Q: A tyrosine sits on a strand at this site, with leucines and arginines around it. What is the protein, and what is set against it?

A: The target is a UVR domain-containing protein from Terriglobia, possibly just one domain of it, and the binder is a 78-residue minibinder. All structures and binding changes here are computer predictions, not laboratory measurements.

Q: Here is the target sequence: METSFLAPPFALDELPDSPAVFVIHAGDAPPYLGRTARLRRRLKRLLDAPATPSRLLNLHQLATRVEYILTPSRLSSLLAFHQAARAHFPSEYIRLTRLRFPAYVKLLLANEFPRTQVTTRFSASQAIHYGPFRTRAAAERFEAQMLDLFQVRRCQEDLAPHPDHPGCIYGEMGRCLRPCQEIVSPAEYRSEVARLSQFIHSSGESLLTSVRAARDRSAGNLDFEDAQRHHARVQRIEQLLKLRDDLVTEAAHLRGVAVTPSALPGHVELRFFLDAVWLPPVLFRIAPESSGAMVPLDRRLREIAEPLAPPRISIRERAEHLALLARWFYSSWRDGEWLSFDSLETLPYRRLVRALARVAASSQPSRF

And here is the starting binder: MDGMNPDLATSLRNLATIYAPSSLSEEEQREIIRADVADLAEDDPDITKADDGHTFTEEELWQLYKKFRDEYLAAKAQ

Predicted starting complex, target first:
Amino acid sequence: METSFLAPPFALDELPDSPAVFVIHAGDAPPYLGRTARLRRRLKRLLDAPATPSRLLNLHQLATRVEYILTPSRLSSLLAFHQAARAHFPSEYIRLTRLRFPAYVKLLLANEFPRTQVTTRFSASQAIHYGPFRTRAAAERFEAQMLDLFQVRRCQEDLAPHPDHPGCIYGEMGRCLRPCQEIVSPAEYRSEVARLSQFIHSSGESLLTSVRAARDRSAGNLDFEDAQRHHARVQRIEQLLKLRDDLVTEAAHLRGVAVTPSALPGHVELRFFLDAVWLPPVLFRIAPESSGAMVPLDRRLREIAEPLAPPRISIRERAEHLALLARWFYSSWRDGEWLSFDSLETLPYRRLVRALARVAASSQPSRF
Amino acid sequence: MDGMNPDLATSLRNLATIYAPSSLSEEEQREIIRADVADLAEDDPDITKADDGHTFTEEELWQLYKKFRDEYLAAKAQ
């Protein structure tokens, strides 16, 4: 997508009557920032000379320049609007766009006695942010049930361990190793945190693999009572993983691609998200040229993906990019398709080609 | 502005900053807001409806417009 510019006399009749983000500059004041489903209609209402003289709502005499960018998808509209609001209202854009930061389960590794917390802040500290979750309640539910699989602390204090520490109910129930009371060494506590870290890094697979193997060994030894106990543990872990919303992973390493409609006929937009950063859209031709029908789509996708690398942006900007992804993905108005992946080398090309085809088919205009 | 459509919120901010130095009367400014809201409603008939179902009244929109205008003028005076 590219920004277009108009200057007086504005040639409004030549504009596409399409979805867009636009900016009208009026002297030295902050500009008129808007978003519309019908660009030509909206700009004519704002900028055409009135049929009857009026001093009221009309920017005809004030406007000196117009910028616009076509936004053929809800995703492109969301991203373009946020970028323009940030550029023109840098102290207010979060409030104006209603950008809400999603919830994460954060493991605070920099802490001498690591703990978790639910937070909406994505930060640069030595920590793992697991998310983004659809809601704070979902993150809290996941955190609570995840901690039931481990004996990691739940207290929020800065620990000063000593044998006379008063402890808490979780230590009394055997749900915490009680490093506060020096019941376990710091090394023993860190070992339990490492197991939790592996659970998070693997989205539960580290623990599932271990418990499934134990179940299968017990069944192989004809110890069916023990095999049943391990199977019950597998079921509890699987139930926990069902609480994980579809985007939830280590947020700093969240990777995927969005496929959305484009403004150019016969094309779709590919928009990669790499390590919490939105990349610029790639305009991808779906309809083969007469001679180009011989190049497989998956080869073209590999050529696009191979050189991609996320630009370096601030931690604050990465937090906003994660918030924008969550807002689009978890919305009822989501358009297009999203595919998560672990790395560009393991990109699910077959599923991506199918997504391209579905988005291209849904983008064709009605014949009625 | 709790639960307000962002397109409406940015319209009120836009109008507040553009017309802050003007000599327009309160009534004229209310007419400008009404006209822009009506045009936004052509794209989205629910433009004035909050997430919880509350419909913002003209007086509520006016108060938010004035708040944006006051914030802009205060920031500019610094």

How do they meet?

A: The binder's first helix lies against that tyrosine, Y32, and the target's F81, F89 and L96. Its second helix meets the target's L56 and L57 and pairs acidic residues with R41, R42 and R45. Its third approaches the target's R95. Each candidate is compared with the parent, the best design so far.

Q: What does P6R+S11Y do in the first helix?

A: It scores far below the parent. The binder's P6 rests against the target's T97 and R98, while S11 grazes Y32. The candidate has no reliable placement, so its contacts are unknown. Charge repulsion from R98 or crowding at Y32 could each contribute.

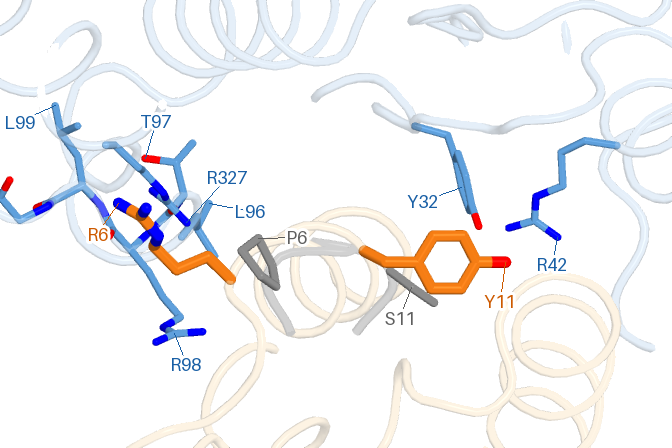
P6R+S11Y laid onto the parent's pose near target Y32, T97 and R98, with old side chains gray, new ones orange and target residues blue. Only one of the repeated predictions is pictured each time, with dashes for its possible hydrogen bonds; the text follows the consensus of the predictions, so the two can differ.

Q: And N14M+A35S?

A: Predicted binding is much weaker, and the binder's position is uncertain. In the parent, N14 touches the target's Y32 and hydrogen-bonds to the backbone of L33, while A35 has no lasting contact. Methionine cannot replace that bond, a plausible cause, though the mutations are not separated.

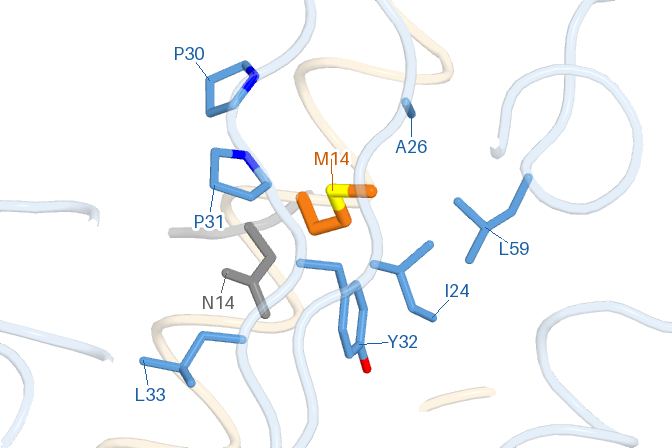
N14M beside target P31, Y32 and L33.

Q: What about N14I+I32L?

A: The pair is predicted to be very damaging, again with no dependable pose. Isoleucine also lacks a polar group for the target's L33 backbone. Leucine at binder position 32 may fit differently against the target's L56 and L57, so either mutation could matter.

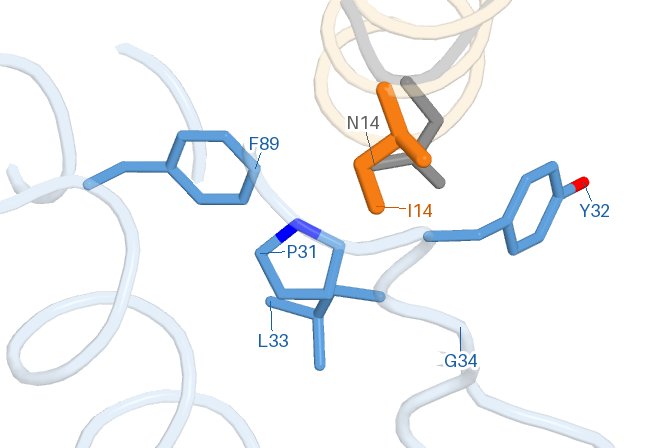
N14I laid onto the parent's pose near target Y32 and L33.

Q: How does L15D+D39Y fare?

A: The modelled interaction gets far weaker, and no clear binding arrangement emerges. The binder's D39 forms salt bridges with the target's R41, R42 and R45, which tyrosine cannot do. L15 only brushes the target's Y32 and L57, but a charge there might unsettle the binder's own packing.

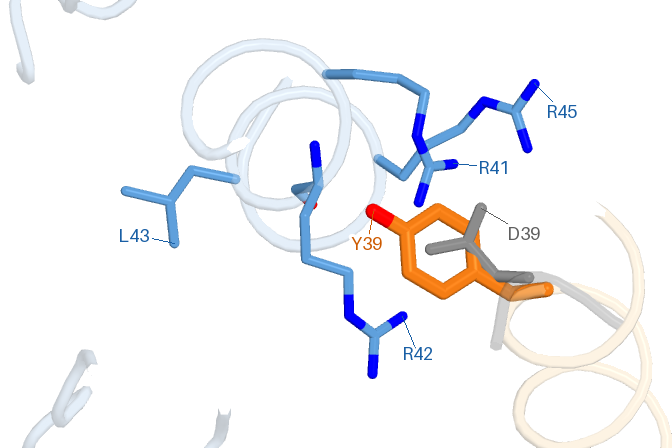
D39Y laid onto the parent's pose near target R41, R42 and R45.

Q: What happens with A9L+T48G?

A: It scores above the parent and replaces it. The binder's A9 hardly reaches the target's L96, whereas leucine packs against it. Loop position 48 has no stable contact either way, and the binder's M1 and F68 lose contacts with R95 and L96. The added hydrophobic packing is a likely explanation, but T48G may contribute.

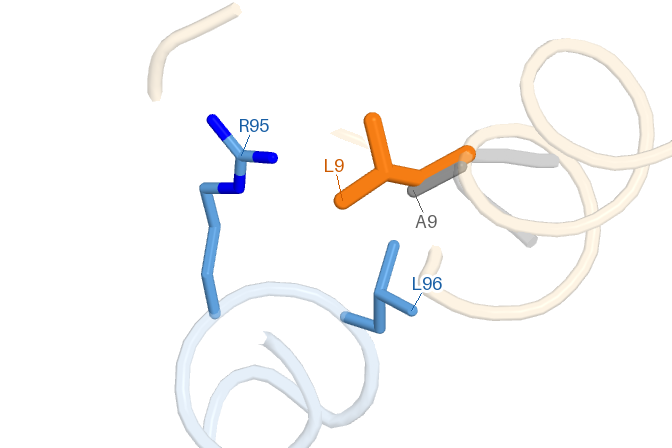
A9L beside target R95 and L96.

Q: What about a charge reversal in the second helix, E42K?

A: It is predicted to boost binding and is carried forward. The binder's E42 bridges to the target's R41 and R45; lysine instead lies against R41, positive charge beside positive charge. Elsewhere, the binder's E31 gains a salt bridge to R55 and A35 meets L56, while other contacts disappear. The local chemistry does not readily explain the gain.

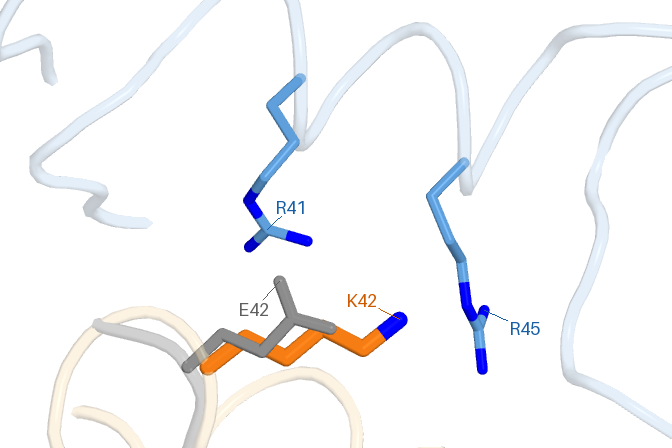
E42K beside target R41 and R45.

Q: And D7N, in the first helix?

A: This candidate scores far below the parent. The binder's D7 forms a salt bridge with the target's R35. Asparagine still touches R35 but hydrogen-bonds to its backbone instead, and the binder's E31 and D39 lose bridges to R55 and R41. In this setting, the backbone bond seems a poor substitute for the charge pair.

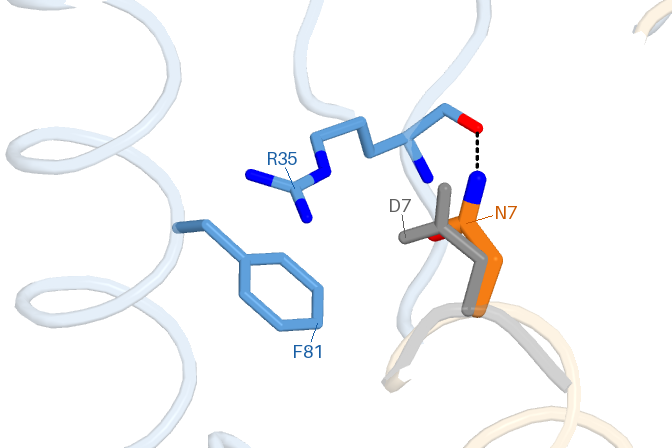
D7N beside target R35 and F81.

Q: What does D7N+N14S give?

A: Predicted binding is stronger than the parent's, and both mutations are kept. The binder's N7 now hydrogen-bonds to the side chain of the target's R35. Where N14 bonds to the target's L33 backbone, S14 reaches the backbones of both P31 and L33, and the binder's S11 and L15 settle against Y32. Since only N14S separates this candidate from the previous one, it accounts for the turnaround, perhaps by letting the helix sit closer. Its effect without D7N is unknown.

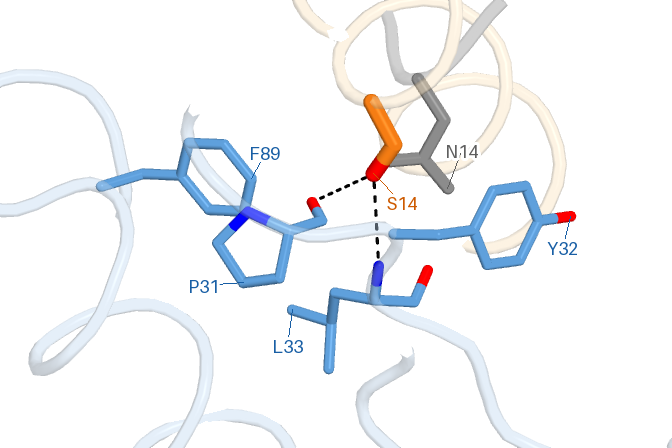
N14S beside target P31, Y32 and L33.

Q: How about R13F+Y19F?

A: The pair is predicted to be tolerated, with no clear gain, so the parent stays. The binder's F13 keeps the arginine's packing against the target's F89, E92 and L96, without the salt bridge to E92. F19 touches the target's L62 as tyrosine does. Packing may matter more than polar groups at these positions.

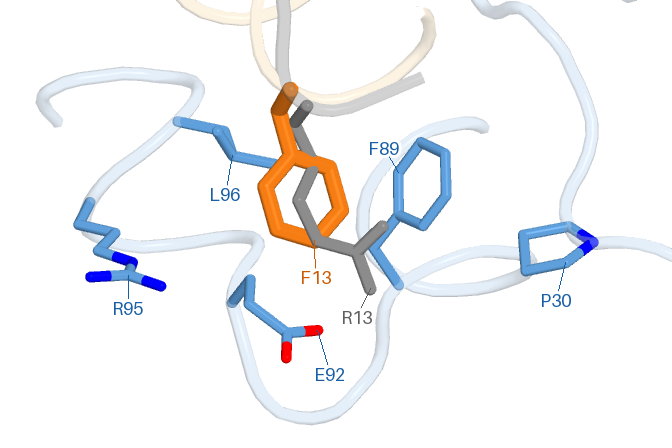
R13F beside target F89, E92 and L96.

Q: What does I18T+K67P do?

A: It is predicted to diminish binding sharply, and the binder adopts a different pose. Its I18 packs against the target's A26 and Y32, whereas T18 merely skims Q61. Proline removes the binder's K67 from beside the target's R95, but may disrupt the third helix. Lost packing and a distorted helix are both possible causes.

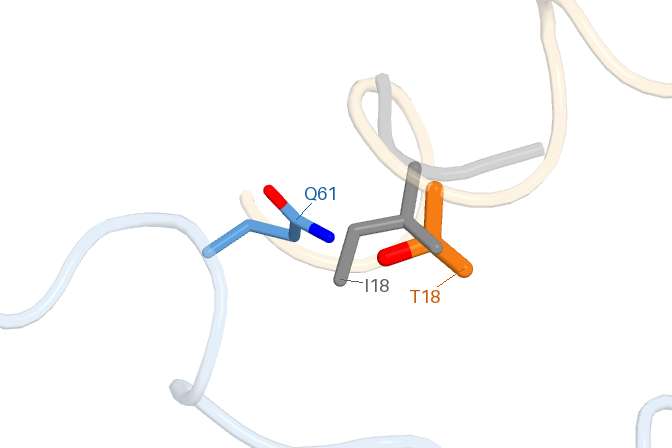
I18T near target Q61, with the parent laid onto the new pose.

Q: And P6F by itself?

A: The modelled interaction gets much weaker. Phenylalanine retains the proline's contacts with the target's F81, T97 and R98 and adds R35. However, the binder's N7 switches from the side chain of R35 to its backbone, and F68 leaves L96. A bulky residue may displace the start of the helix, which would also fit the result with arginine here.

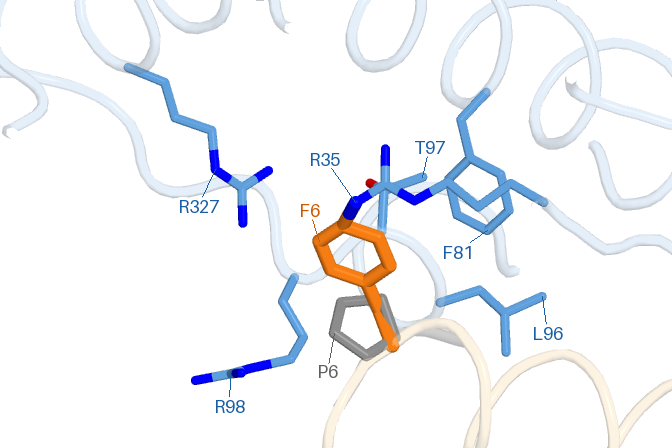
P6F beside target R35, F81, T97 and R98.

Q: What comes of D36Y+K67E?

A: It scores about level with the parent and is not adopted. The binder's D36 only grazes the target's Y32 and R42, while tyrosine packs against Y32, L46, L57 and L59. E67 turns a like-charge encounter with the target's R95 into a salt bridge. Both look favorable, so the contacts leave the lack of gain unexplained.

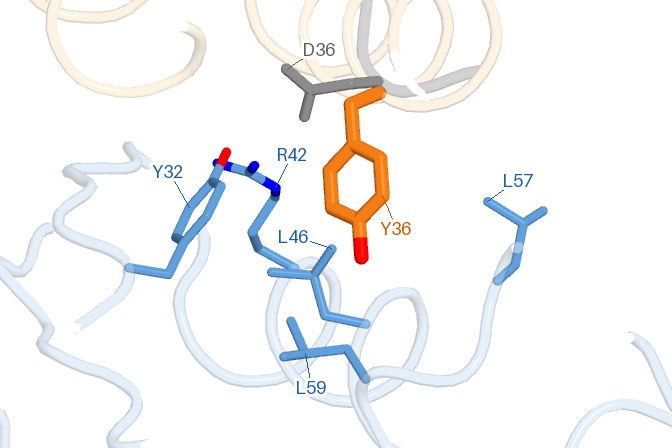
D36Y beside target Y32, L46, L57 and L59.

Q: What about E31G+I32A in the second helix?

A: Predicted binding is essentially unchanged, and the parent remains. Glycine loses the binder's faint contact with the target's S54 and L56. Alanine gives up the isoleucine's packing on L56 and L57, scarcely reaching L57. Meanwhile, the binder's I18 meets L59 and D36 bridges to R42, so this edge seems able to adjust.

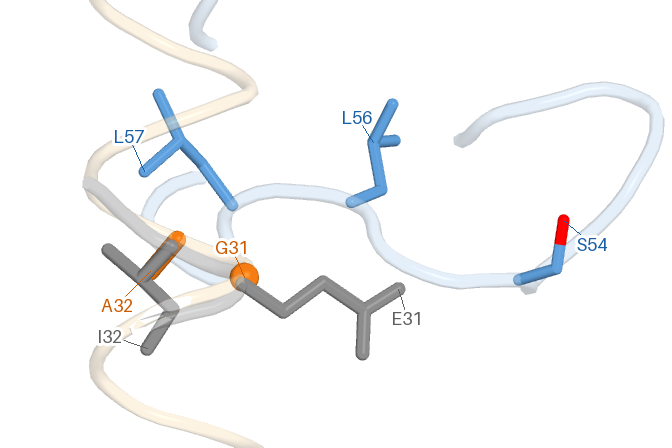
E31G+I32A beside target S54, L56 and L57.

Q: How does L9V compare?

A: It scores below the parent. The binder's L9 packs against the target's L96 and R98, but the shorter valine reaches only L96, and N7 again moves its hydrogen bond to the R35 backbone. This supports the idea that leucine's reach is useful here.

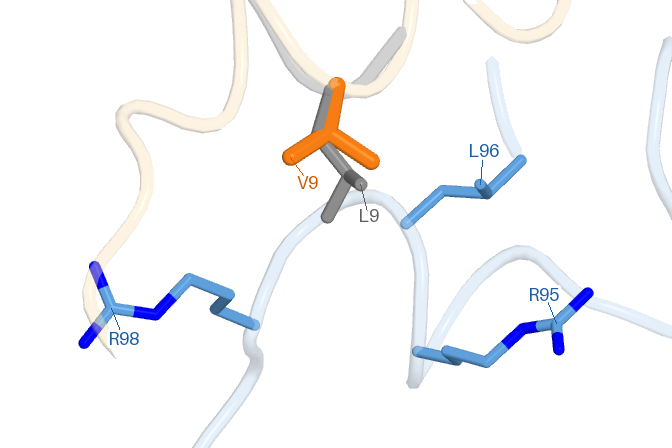
L9V beside target R95, L96 and R98.

Q: And L9V+L40E?

A: Together they are predicted to be highly damaging. The binder's L40 has little contact with the target's R42, and glutamate forms a salt bridge with it. Yet the pose shifts: V9 hardly touches the target's L96, P6 leaves T97 and R98, and T10 leaves L96. The drop exceeds that of L9V alone, implicating L40E, perhaps because it pulls the binder out of position.

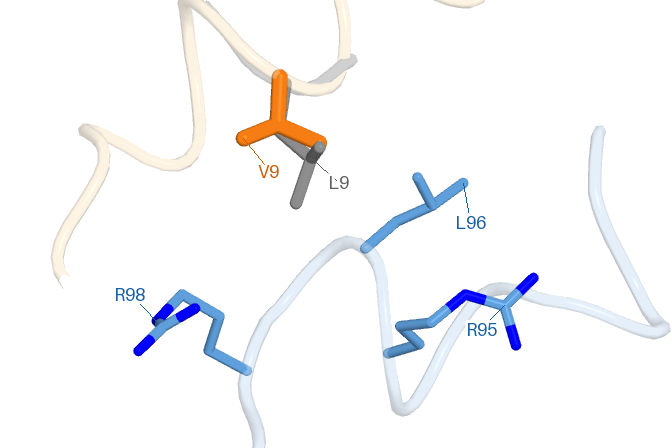
L9V, from L9V+L40E, beside target R95, L96 and R98.

Q: What does E71Q do in the third helix?

A: It is predicted to be tolerated, but does not displace the parent. The binder's E71 bridges to the target's R95, whereas glutamine makes no persistent contact, and F68 loses L96. That salt bridge appears dispensable.

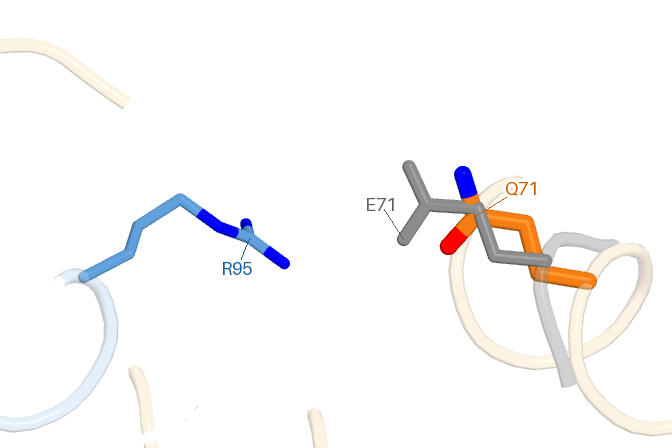
E71Q beside target R95.

Q: Which design comes out best overall?

A: The one carrying D7N+A9L+N14S+E42K+T48G. It scores far above the start, and its interface is predicted with confidence.

Its sequence is: MDGMNPNLLTSLRSLATIYAPSSLSEEEQREIIRADVADLAKDDPDIGKADDGHTFTEEELWQLYKKFRDEYLAAKAQ

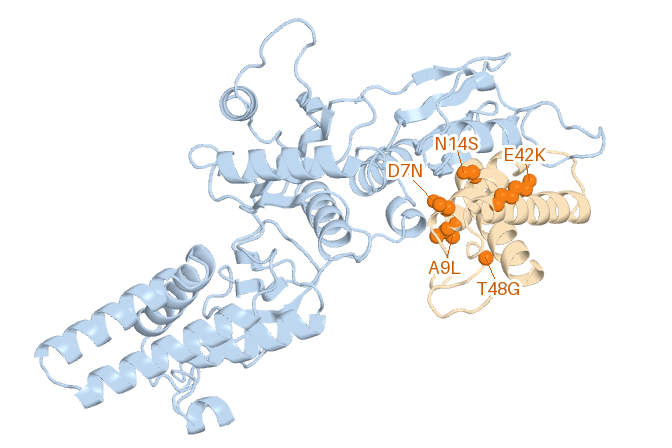
The final complex, with the target pale blue, the binder pale orange and side chains that differ from the start as orange spheres.

Q: What does this target want from a binder?

A: The predictions favor a closely fitted first helix. That means compact proline at binder position 6 against the target's F81, T97 and R98, leucine at 9 reaching L96 and R98, and a small polar residue at 14 bonding to the backbone beside Y32. Asparagine at 7, facing R35, is favored only alongside S14. Hydrophobic I18 against Y32 and acidic D39 against R42 and R45 seem worth keeping, though the evidence comes from paired mutations.

The predictions also prefer lysine to glutamate at binder position 42, and allow some freedom at 13, 19, 31, 32, 36 and 71. They argue against bulk at 6, shortening 9 and glutamate at 40 and, less certainly, against hydrophobic residues at 14 or proline at 67. Although the site is rich in arginine, they favor preserving the first helix's fit over adding salt bridges.